Side-chain substitutions in a nanobody directed at a Flavobacterium RidA family protein

The target was a RidA family protein from Flavobacterium, possibly a single domain of it. Its site comprised the helical residues Lys4, Ala5, Ile8, Ala9, Gln12, Glu15, Lys49, Val50, Lys52, His53 and Phe54, with Met1 and Gly56 in loops.

Target sequence: MDLKAQTIATFQNLERQLQNCNATFKDVVKMNTYIVNFNPEMDLPIFRKVRKHFLGNENYPASTLVGIQSLGRKEWLIEIEAIAVVQ

Starting nanobody sequence: DVQLVESGGGLVQAGGSLRVSCAASGRTSRLLEMGWFRQAPGKEREFVAAIHWLLESTYYADSVKGRFTISRDSAKNTVYLQMNSLKPEDTAVYYCAASKLFLMGNTPRAGLWQYWGQGTQVTVSS

Here is the predicted structure of the unmutated complex.
Amino acid sequence: MDLKAQTIATFQNLERQLQNCNATFKDVVKMNTYIVNFNPEMDLPIFRKVRKHFLGNENYPASTLVGIQSLGRKEWLIEIEAIAVVQ
Amino acid sequence: DVQLVESGGGLVQAGGSLRVSCAASGRTSRLLEMGWFRQAPGKEREFVAAIHWLLESTYYADSVKGRFTISRDSAKNTVYLQMNSLKPEDTAVYYCAASKLFLMGNTPRAGLWQYWGQGTQVTVSS
Repeated sequence: MDLKAQTIATFQNLERQLQNCNATFKDVVKMNTYIVNFNPEMDLPIFRKVRKHFLGNENYPASTLVGIQSLGRKEWLIEIEAIAVVQ
Repeated sequence: DVQLVESGGGLVQAGGSLRVSCAASGRTSRLLEMGWFRQAPGKEREFVAAIHWLLESTYYADSVKGRFTISRDSAKNTVYLQMNSLKPEDTAVYYCAASKLFLMGNTPRAGLWQYWGQGTQVTVSS
């Protein structure tokens, strides 16, 4: 799977994890994104398009996106972690 | 939530062509996949073709590769299946399906699709 497919799958998995805690993306206050061998010109448009699909156009959480050399498996290109605040 | 309406089915002679369409309405903003399944009398519903909204990738059952083309009109939330070189064994009810989930390698599995149309009959005569 390429970066776009992995990004879609990653957001889908994060949404499932939020739902398990009775939360949604609207409850997320911090998001960290790690992209292997990050190329802003190529990768940011991909990431932003997928983020818009799941989170919409506004009120994004505090966000950090950094490039890294590798993740826990060679085939992984992206990882996203989030902190949500719920009642 | 999401409603799917098929149109364009009918009777066509073998070797001919037909285009069916599926319009999605309702809460469609989170749709990720749309596709087509078909069911002949006495047979299980089988996968035909699918298109992914964000990836813009297409998938086809082996039995239709090279003859059928799936496409979309994003402005109208509509998916088309152009069926060329039709054979009598293509005769079936064609169902539109949609999902808000990325199905990955499980696209042919009908049980994982969330929304279904009522179907449109395609009949191919000799």

Residues were numbered sequentially along each chain, not by an antibody scheme. All structures and changes in binding were computed, and none was checked by measurement. Each step was made on the baseline, the best design up to that point, and compared with it. A step that ranked lower was discarded.

Step 1 put aspartate in place of Ser29 and methionine in place of Leu32, both in CDR1, and isoleucine in place of Phe102 in CDR3. The calculation disfavored the combination. Leu32 had packed against target Ile8 and His53, while Phe102 had covered target Met1, Ala5, Ile8 and Ala9 and hydrogen-bonded through its backbone to Gln12. Ser29 had only grazed target His53. Isoleucine may have covered less of the nonpolar patch, but the variant could not be placed reliably, and no single substitution could be blamed.

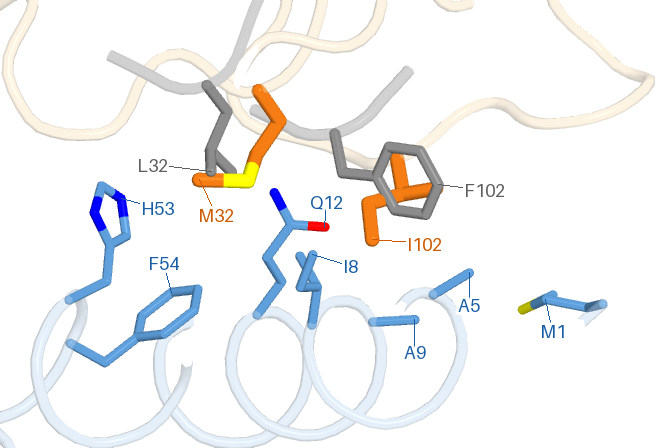
Isoleucine in place of Phe102 and methionine in place of Leu32 near target Ile8, Gln12 and His53, with old side chains gray, new ones orange and target residues blue. Each close-up shows one of several predicted models, with close polar atoms joined by dashes; the text counts only contacts that most of the models share.

Step 2 introduced histidine in place of Arg30 in CDR1, with tyrosine in place of Leu54 and tryptophan in place of Glu56 in CDR2. The predicted effect was negative. Arg30 had formed a salt bridge with target Glu15, which the shorter, mostly neutral histidine would be unlikely to keep. Leu54 had packed against target Ile8, Lys49 and His53, and Glu56 had scarcely reached Lys49. Large rings might have crowded this region, although the pose was too uncertain to tell.

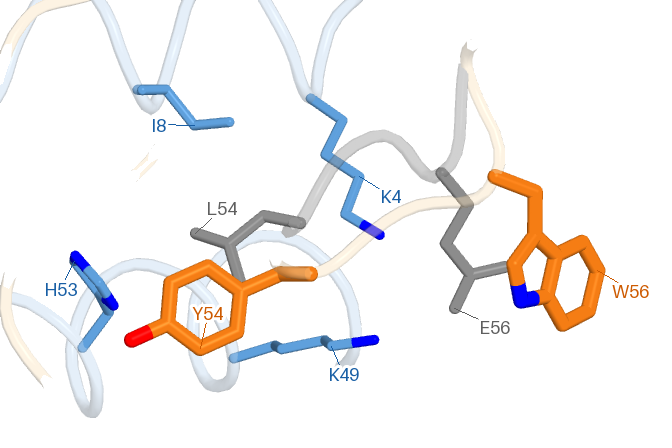
Tyrosine in place of Leu54 and tryptophan in place of Glu56, laid onto the earlier pose beside target Lys4, Ile8, Lys49 and His53.

Step 3 combined methionine in place of Leu54 with tyrosine in place of Phe102. This pair underperformed in silico. Both substitutions were conservative, one keeping a nonpolar chain and the other an aromatic ring at positions that had packed against target Ile8. Even so, no dependable pose emerged, and the contacts offered no explanation.

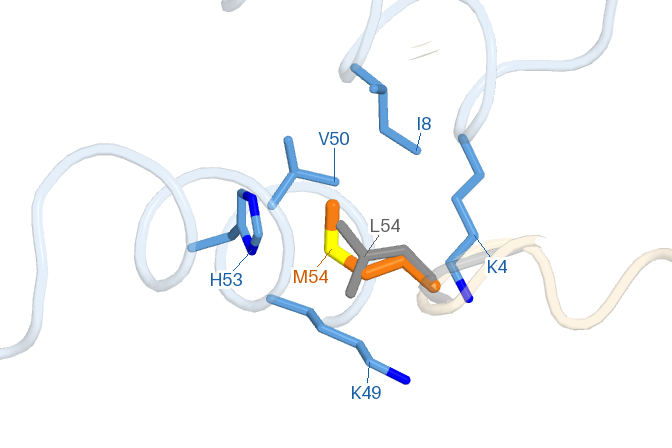
Methionine in place of Leu54, with target Lys4, Ile8, Lys49, Val50 and His53.

Step 4 tested threonine in place of Phe102 alone, and it was expected to reduce affinity. The binding mode became uncertain. A small, polar side chain probably could not replace the ring spanning target Met1, Ala5, Ile8 and Ala9, even though a backbone hydrogen bond to Gln12 remained possible in principle.

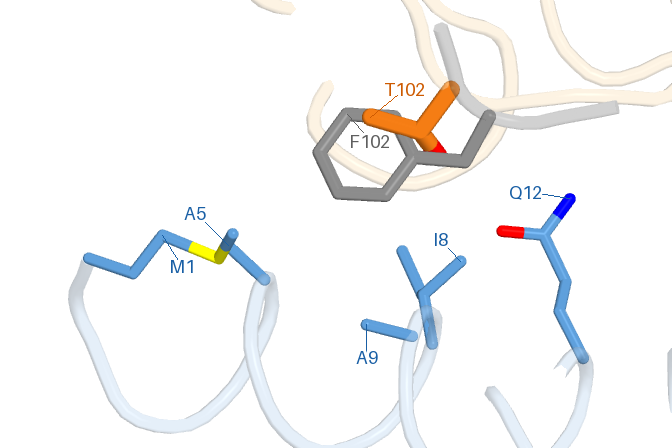
Threonine in place of Phe102, with target Met1, Ala5, Ile8, Ala9 and Gln12.

Step 5 placed alanine in place of Arg30 and glutamine in place of Leu31. The modelled interface deteriorated, and no reliable pose remained. Besides pairing with target Glu15, Arg30 had packed against target His53 and Phe54, whereas Leu31 had only brushed His53. Losing the arginine's charge and long chain was the likelier cause, though it was not isolated.

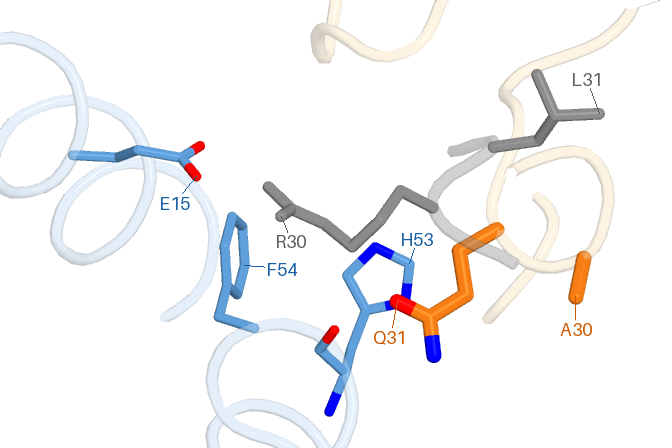
Alanine in place of Arg30 and glutamine in place of Leu31, laid onto the earlier pose beside target Glu15, His53 and Phe54.

Step 6 brought together arginine in place of Ser29, methionine in place of Leu54 and tyrosine in place of Phe102. The calculation favored this set, which became the baseline. Where serine had hardly made contact, Arg29 hydrogen-bonded to the backbone of target His53. Met54 kept the leucine's packing and its backbone hydrogen bond to target Lys4, and added packing on target Lys4 and Val50. Tyr102 retained target Ala5, Ile8 and the bond to Gln12, but not Met1 or Ala9. Since step 3 had differed only in lacking Arg29, the arginine made the difference in this background, presumably by reaching a backbone carbonyl too distant for serine.

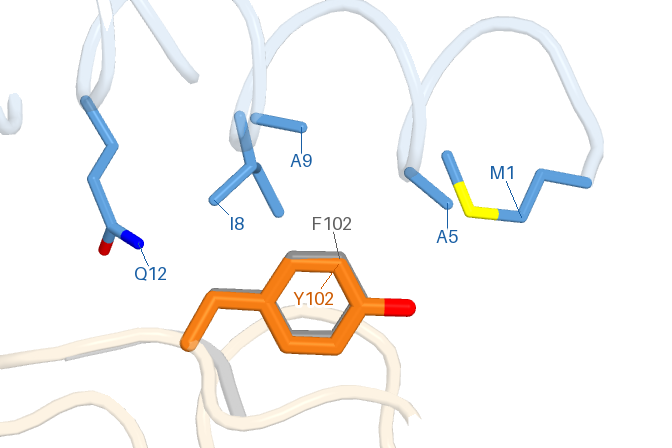
Tyrosine in place of Phe102, with target Met1, Ala5, Ile8, Ala9 and Gln12.

Step 7 used asparagine in place of the nanobody's His52 in CDR2. It outperformed the baseline in silico by a wide margin and was carried forward. The histidine had been in marginal contact with target Ile8, and the asparagine made no persistent contact with the target. Direct contacts therefore did not explain the gain, although the smaller residue may have let the loop settle more favorably.

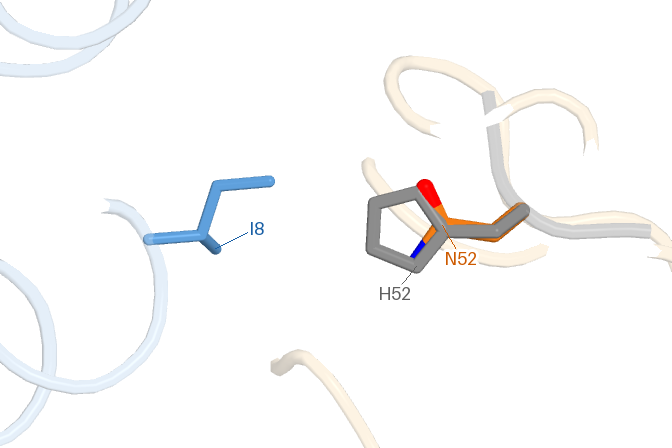
Asparagine in place of the nanobody's His52, with target Ile8.

Step 8 introduced tyrosine in place of Leu32, phenylalanine in place of Leu55 in CDR2 and leucine in place of Tyr102. The predicted effect was strongly negative. In the baseline, Leu32 lay against target His53, Leu55 against target Lys4, Ala5 and Ile8, and Tyr102 against target Ala5, Ile8 and Ala9. Adding rings at the first two positions while removing one at the third may have spoiled the fit along the helix, but there was no trustworthy pose to confirm this.

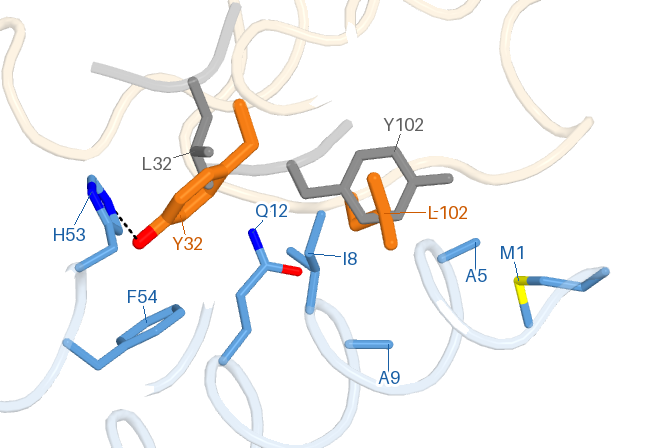
Leucine in place of Tyr102 and tyrosine in place of Leu32, with target residues including Ile8, Gln12 and His53.

Step 9 combined serine in place of Arg30, valine in place of Leu32 and isoleucine in place of Leu55. The modelled interface deteriorated sharply, leaving the pose unresolved. Serine could not form the salt bridge to target Glu15. Valine and isoleucine, which branch close to the backbone, might also have fitted less well than the leucines against target His53 and Ala5, respectively.

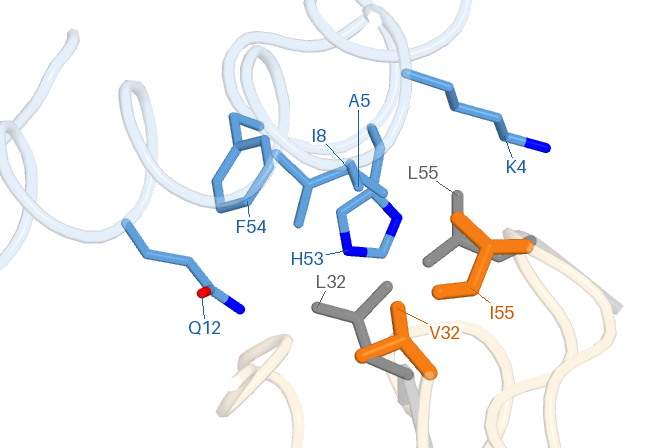
Isoleucine in place of Leu55 and valine in place of Leu32, with target residues including Lys4, Ala5, Ile8 and His53.

Step 10 altered CDR3, with methionine in place of Lys100 and arginine in place of Tyr102. A large reduction in affinity was expected. Lys100 had been at the edge of contact with target Gln12, whereas Tyr102 had rested on target Ala5, Ile8 and Ala9. A charge on that nonpolar patch was the more plausible liability, though the variant had no well-defined pose.

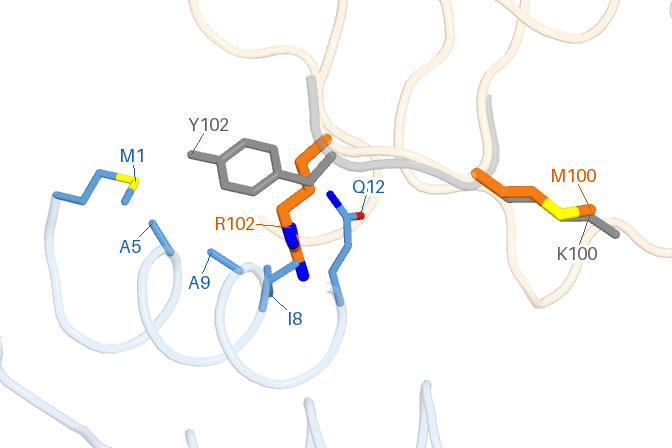
Arginine in place of Tyr102 and methionine in place of Lys100, laid onto the earlier pose beside target Ala5, Ile8, Ala9 and Gln12.

Step 11 put alanine in place of Arg30, glutamate in place of Met54 and leucine in place of Tyr102. The calculation strongly disfavored the variant and could not position it with confidence. The substitutions removed the partner of target Glu15, put a carboxylate where methionine had packed against target Ile8 and Val50, and took the ring off the Ala5 and Ala9 patch. Any of these could have contributed.

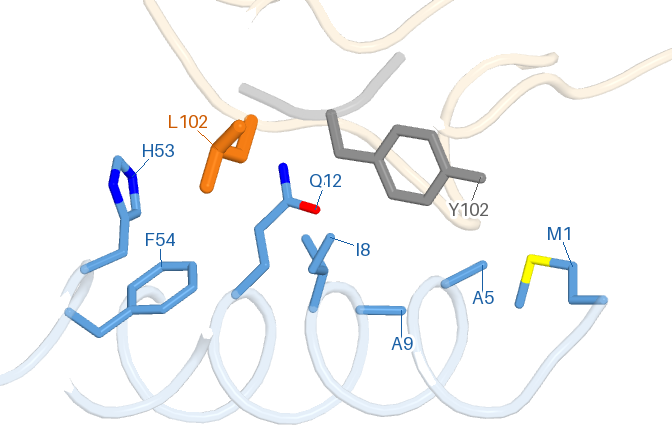
Leucine in place of Tyr102, with target residues including Ala5, Ile8, Ala9 and Gln12.

Step 12 paired methionine in place of Leu32 with leucine in place of Trp53 in CDR2. The modelled interface improved greatly, and both were retained in the new baseline. Leu32 had by then packed only on target His53, whereas the longer, flexible Met32 reached Ile8 as well. Neither Trp53 nor Leu53 contacted the target steadily, so any effect there was probably indirect. The credit could not be divided, and Met32 had also been part of the disfavored combination in step 1.

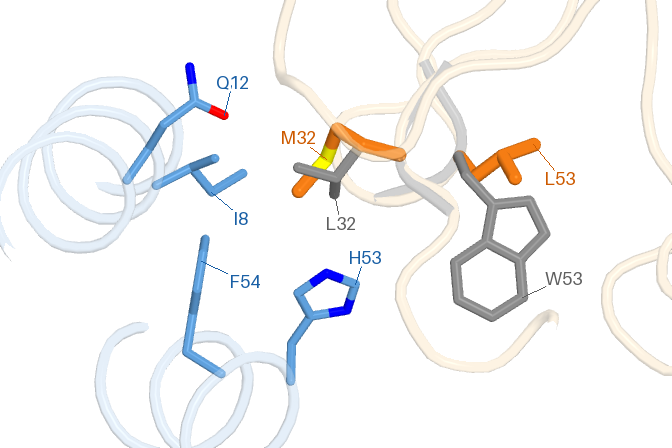
Methionine in place of Leu32 and leucine in place of Trp53, with target Ile8, Gln12, His53 and Phe54.

Step 13 tested leucine in place of Arg30 with asparagine in place of Leu31. The pair underperformed markedly in silico and yielded no reliable pose. Leu31 had contributed little contact. Leucine at position 30 could in principle pack on target His53 and Phe54 but could not pair with Glu15, suggesting that nonpolar bulk alone did not replace the arginine.

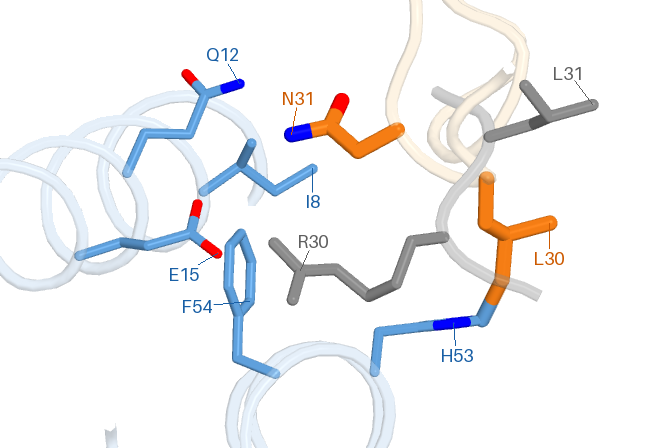
Leucine in place of Arg30 and asparagine in place of Leu31, with target residues including Glu15, His53 and Phe54.

Step 14 introduced tryptophan in place of Arg29, asparagine in place of Arg30 and glutamine in place of Met54. The predicted effect was large and negative. Arg29 had been hydrogen-bonding to the backbone of target Lys52 and His53, Arg30 pairing with target Glu15, and Met54 packing on target Ile8, Val50 and His53. The variant, whose placement was uncertain, lacked both charges and offered a polar amide to a largely nonpolar surface.

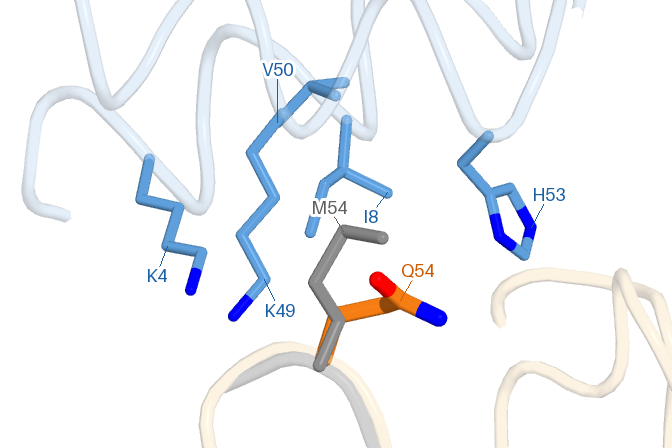
Glutamine in place of Met54, laid onto the earlier pose beside target Lys4, Ile8, Lys49, Val50 and His53.

Step 15 combined isoleucine in place of Arg29, asparagine in place of Arg30 and phenylalanine in place of Tyr102. It was expected to reduce affinity substantially. No convincing pose was found. Isoleucine's side chain could not hydrogen-bond to the target backbone, and asparagine could not form a salt bridge with target Glu15. These losses seemed more consequential than removing the hydroxyl from the ring, which in this baseline covered target Met1, Ala5, Ile8 and Ala9.

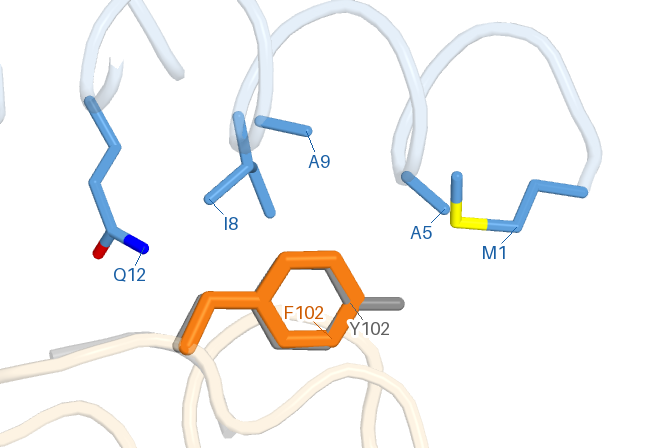
Phenylalanine in place of Tyr102, with target Met1, Ala5, Ile8, Ala9 and Gln12.

Step 16 used valine in place of Leu101 in CDR3 and phenylalanine in place of Tyr102. The calculation disfavored the pair. Phe102 reproduced the tyrosine's packing and its backbone hydrogen bond to target Gln12. The shorter Val101, however, only skimmed Gln12, against which leucine had packed. That lost reach was the likelier explanation, although a role for the hydroxyl could not be excluded.

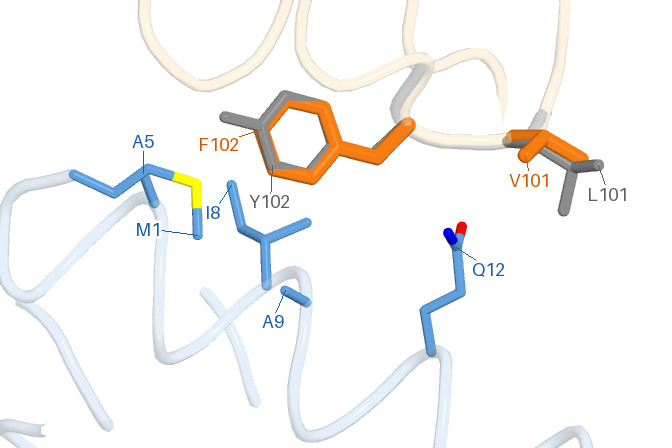
Phenylalanine in place of Tyr102 and valine in place of Leu101, with target Met1, Ala5, Ile8, Ala9 and Gln12.

Step 17 tested phenylalanine in place of Leu55 alone. The modelled interface deteriorated severely. The ring kept target Lys4 and Ile8, left Ala5, and reached target Ile46, Lys49 and Val50. Elsewhere, Tyr102 gained packing on target Lys4, but Arg29 lost its bond to the backbone of target Lys52. Arg30 lost its packing on target His53 and the hydrogen bond from its own backbone, gaining one to the His53 backbone instead. The larger ring appeared to shift the nanobody, winning local contacts at the expense of CDR1.

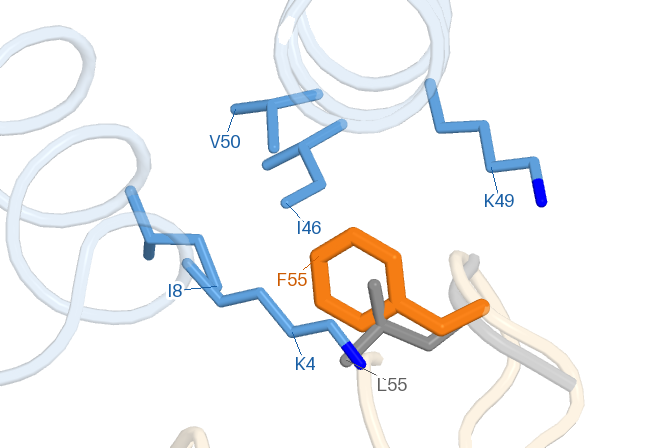
Phenylalanine in place of Leu55, with the old binder laid onto the new pose beside target Lys4, Ile8, Ile46, Lys49 and Val50.

The best design was the baseline established in step 12, carrying Arg29, Met32, Asn52, Leu53, Met54 and Tyr102 as its substitutions. It far outperformed the starting nanobody in silico, and its interface was predicted with confidence.

Final nanobody sequence: DVQLVESGGGLVQAGGSLRVSCAASGRTRRLMEMGWFRQAPGKEREFVAAINLMLESTYYADSVKGRFTISRDSAKNTVYLQMNSLKPEDTAVYYCAASKLYLMGNTPRAGLWQYWGQGTQVTVSS

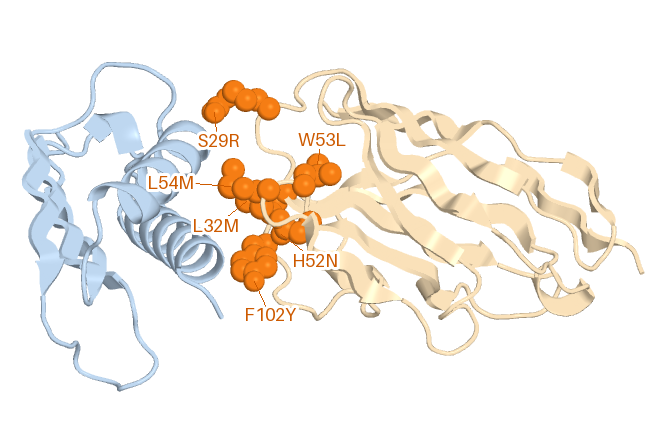
The whole final complex, with the target pale blue, the nanobody pale orange and side chains that differ from the start as orange spheres.

Overall, the predictions favored nonpolar coverage around target Ile8, flanked by a pair of arginines in CDR1. On the nanobody, Arg29 bonded to the backbone of target Lys52 and His53, and Arg30 paired with target Glu15 while packing on target His53 and Phe54. Every variant lacking Arg30 ranked lower, though it was never replaced alone. Flexible methionines at binder positions 32 and 54 lay between target Ile8 and His53, but neither was tested singly. Position 102 suited an aromatic ring over target Met1, Ala5, Ile8 and Ala9, supported by Met104 on Ala9 and Leu101 on Gln12, and position 55 suited leucine. The smaller Asn52 and Leu53 in the binder accompanied large predicted gains without steady target contact. The calculations argued against phenylalanine at position 55 and threonine at 102. Less directly, from combined substitutions, they argued against removing either arginine, shortening Leu101, placing glutamate or glutamine at 54, and putting a charged or aliphatic side chain at 102.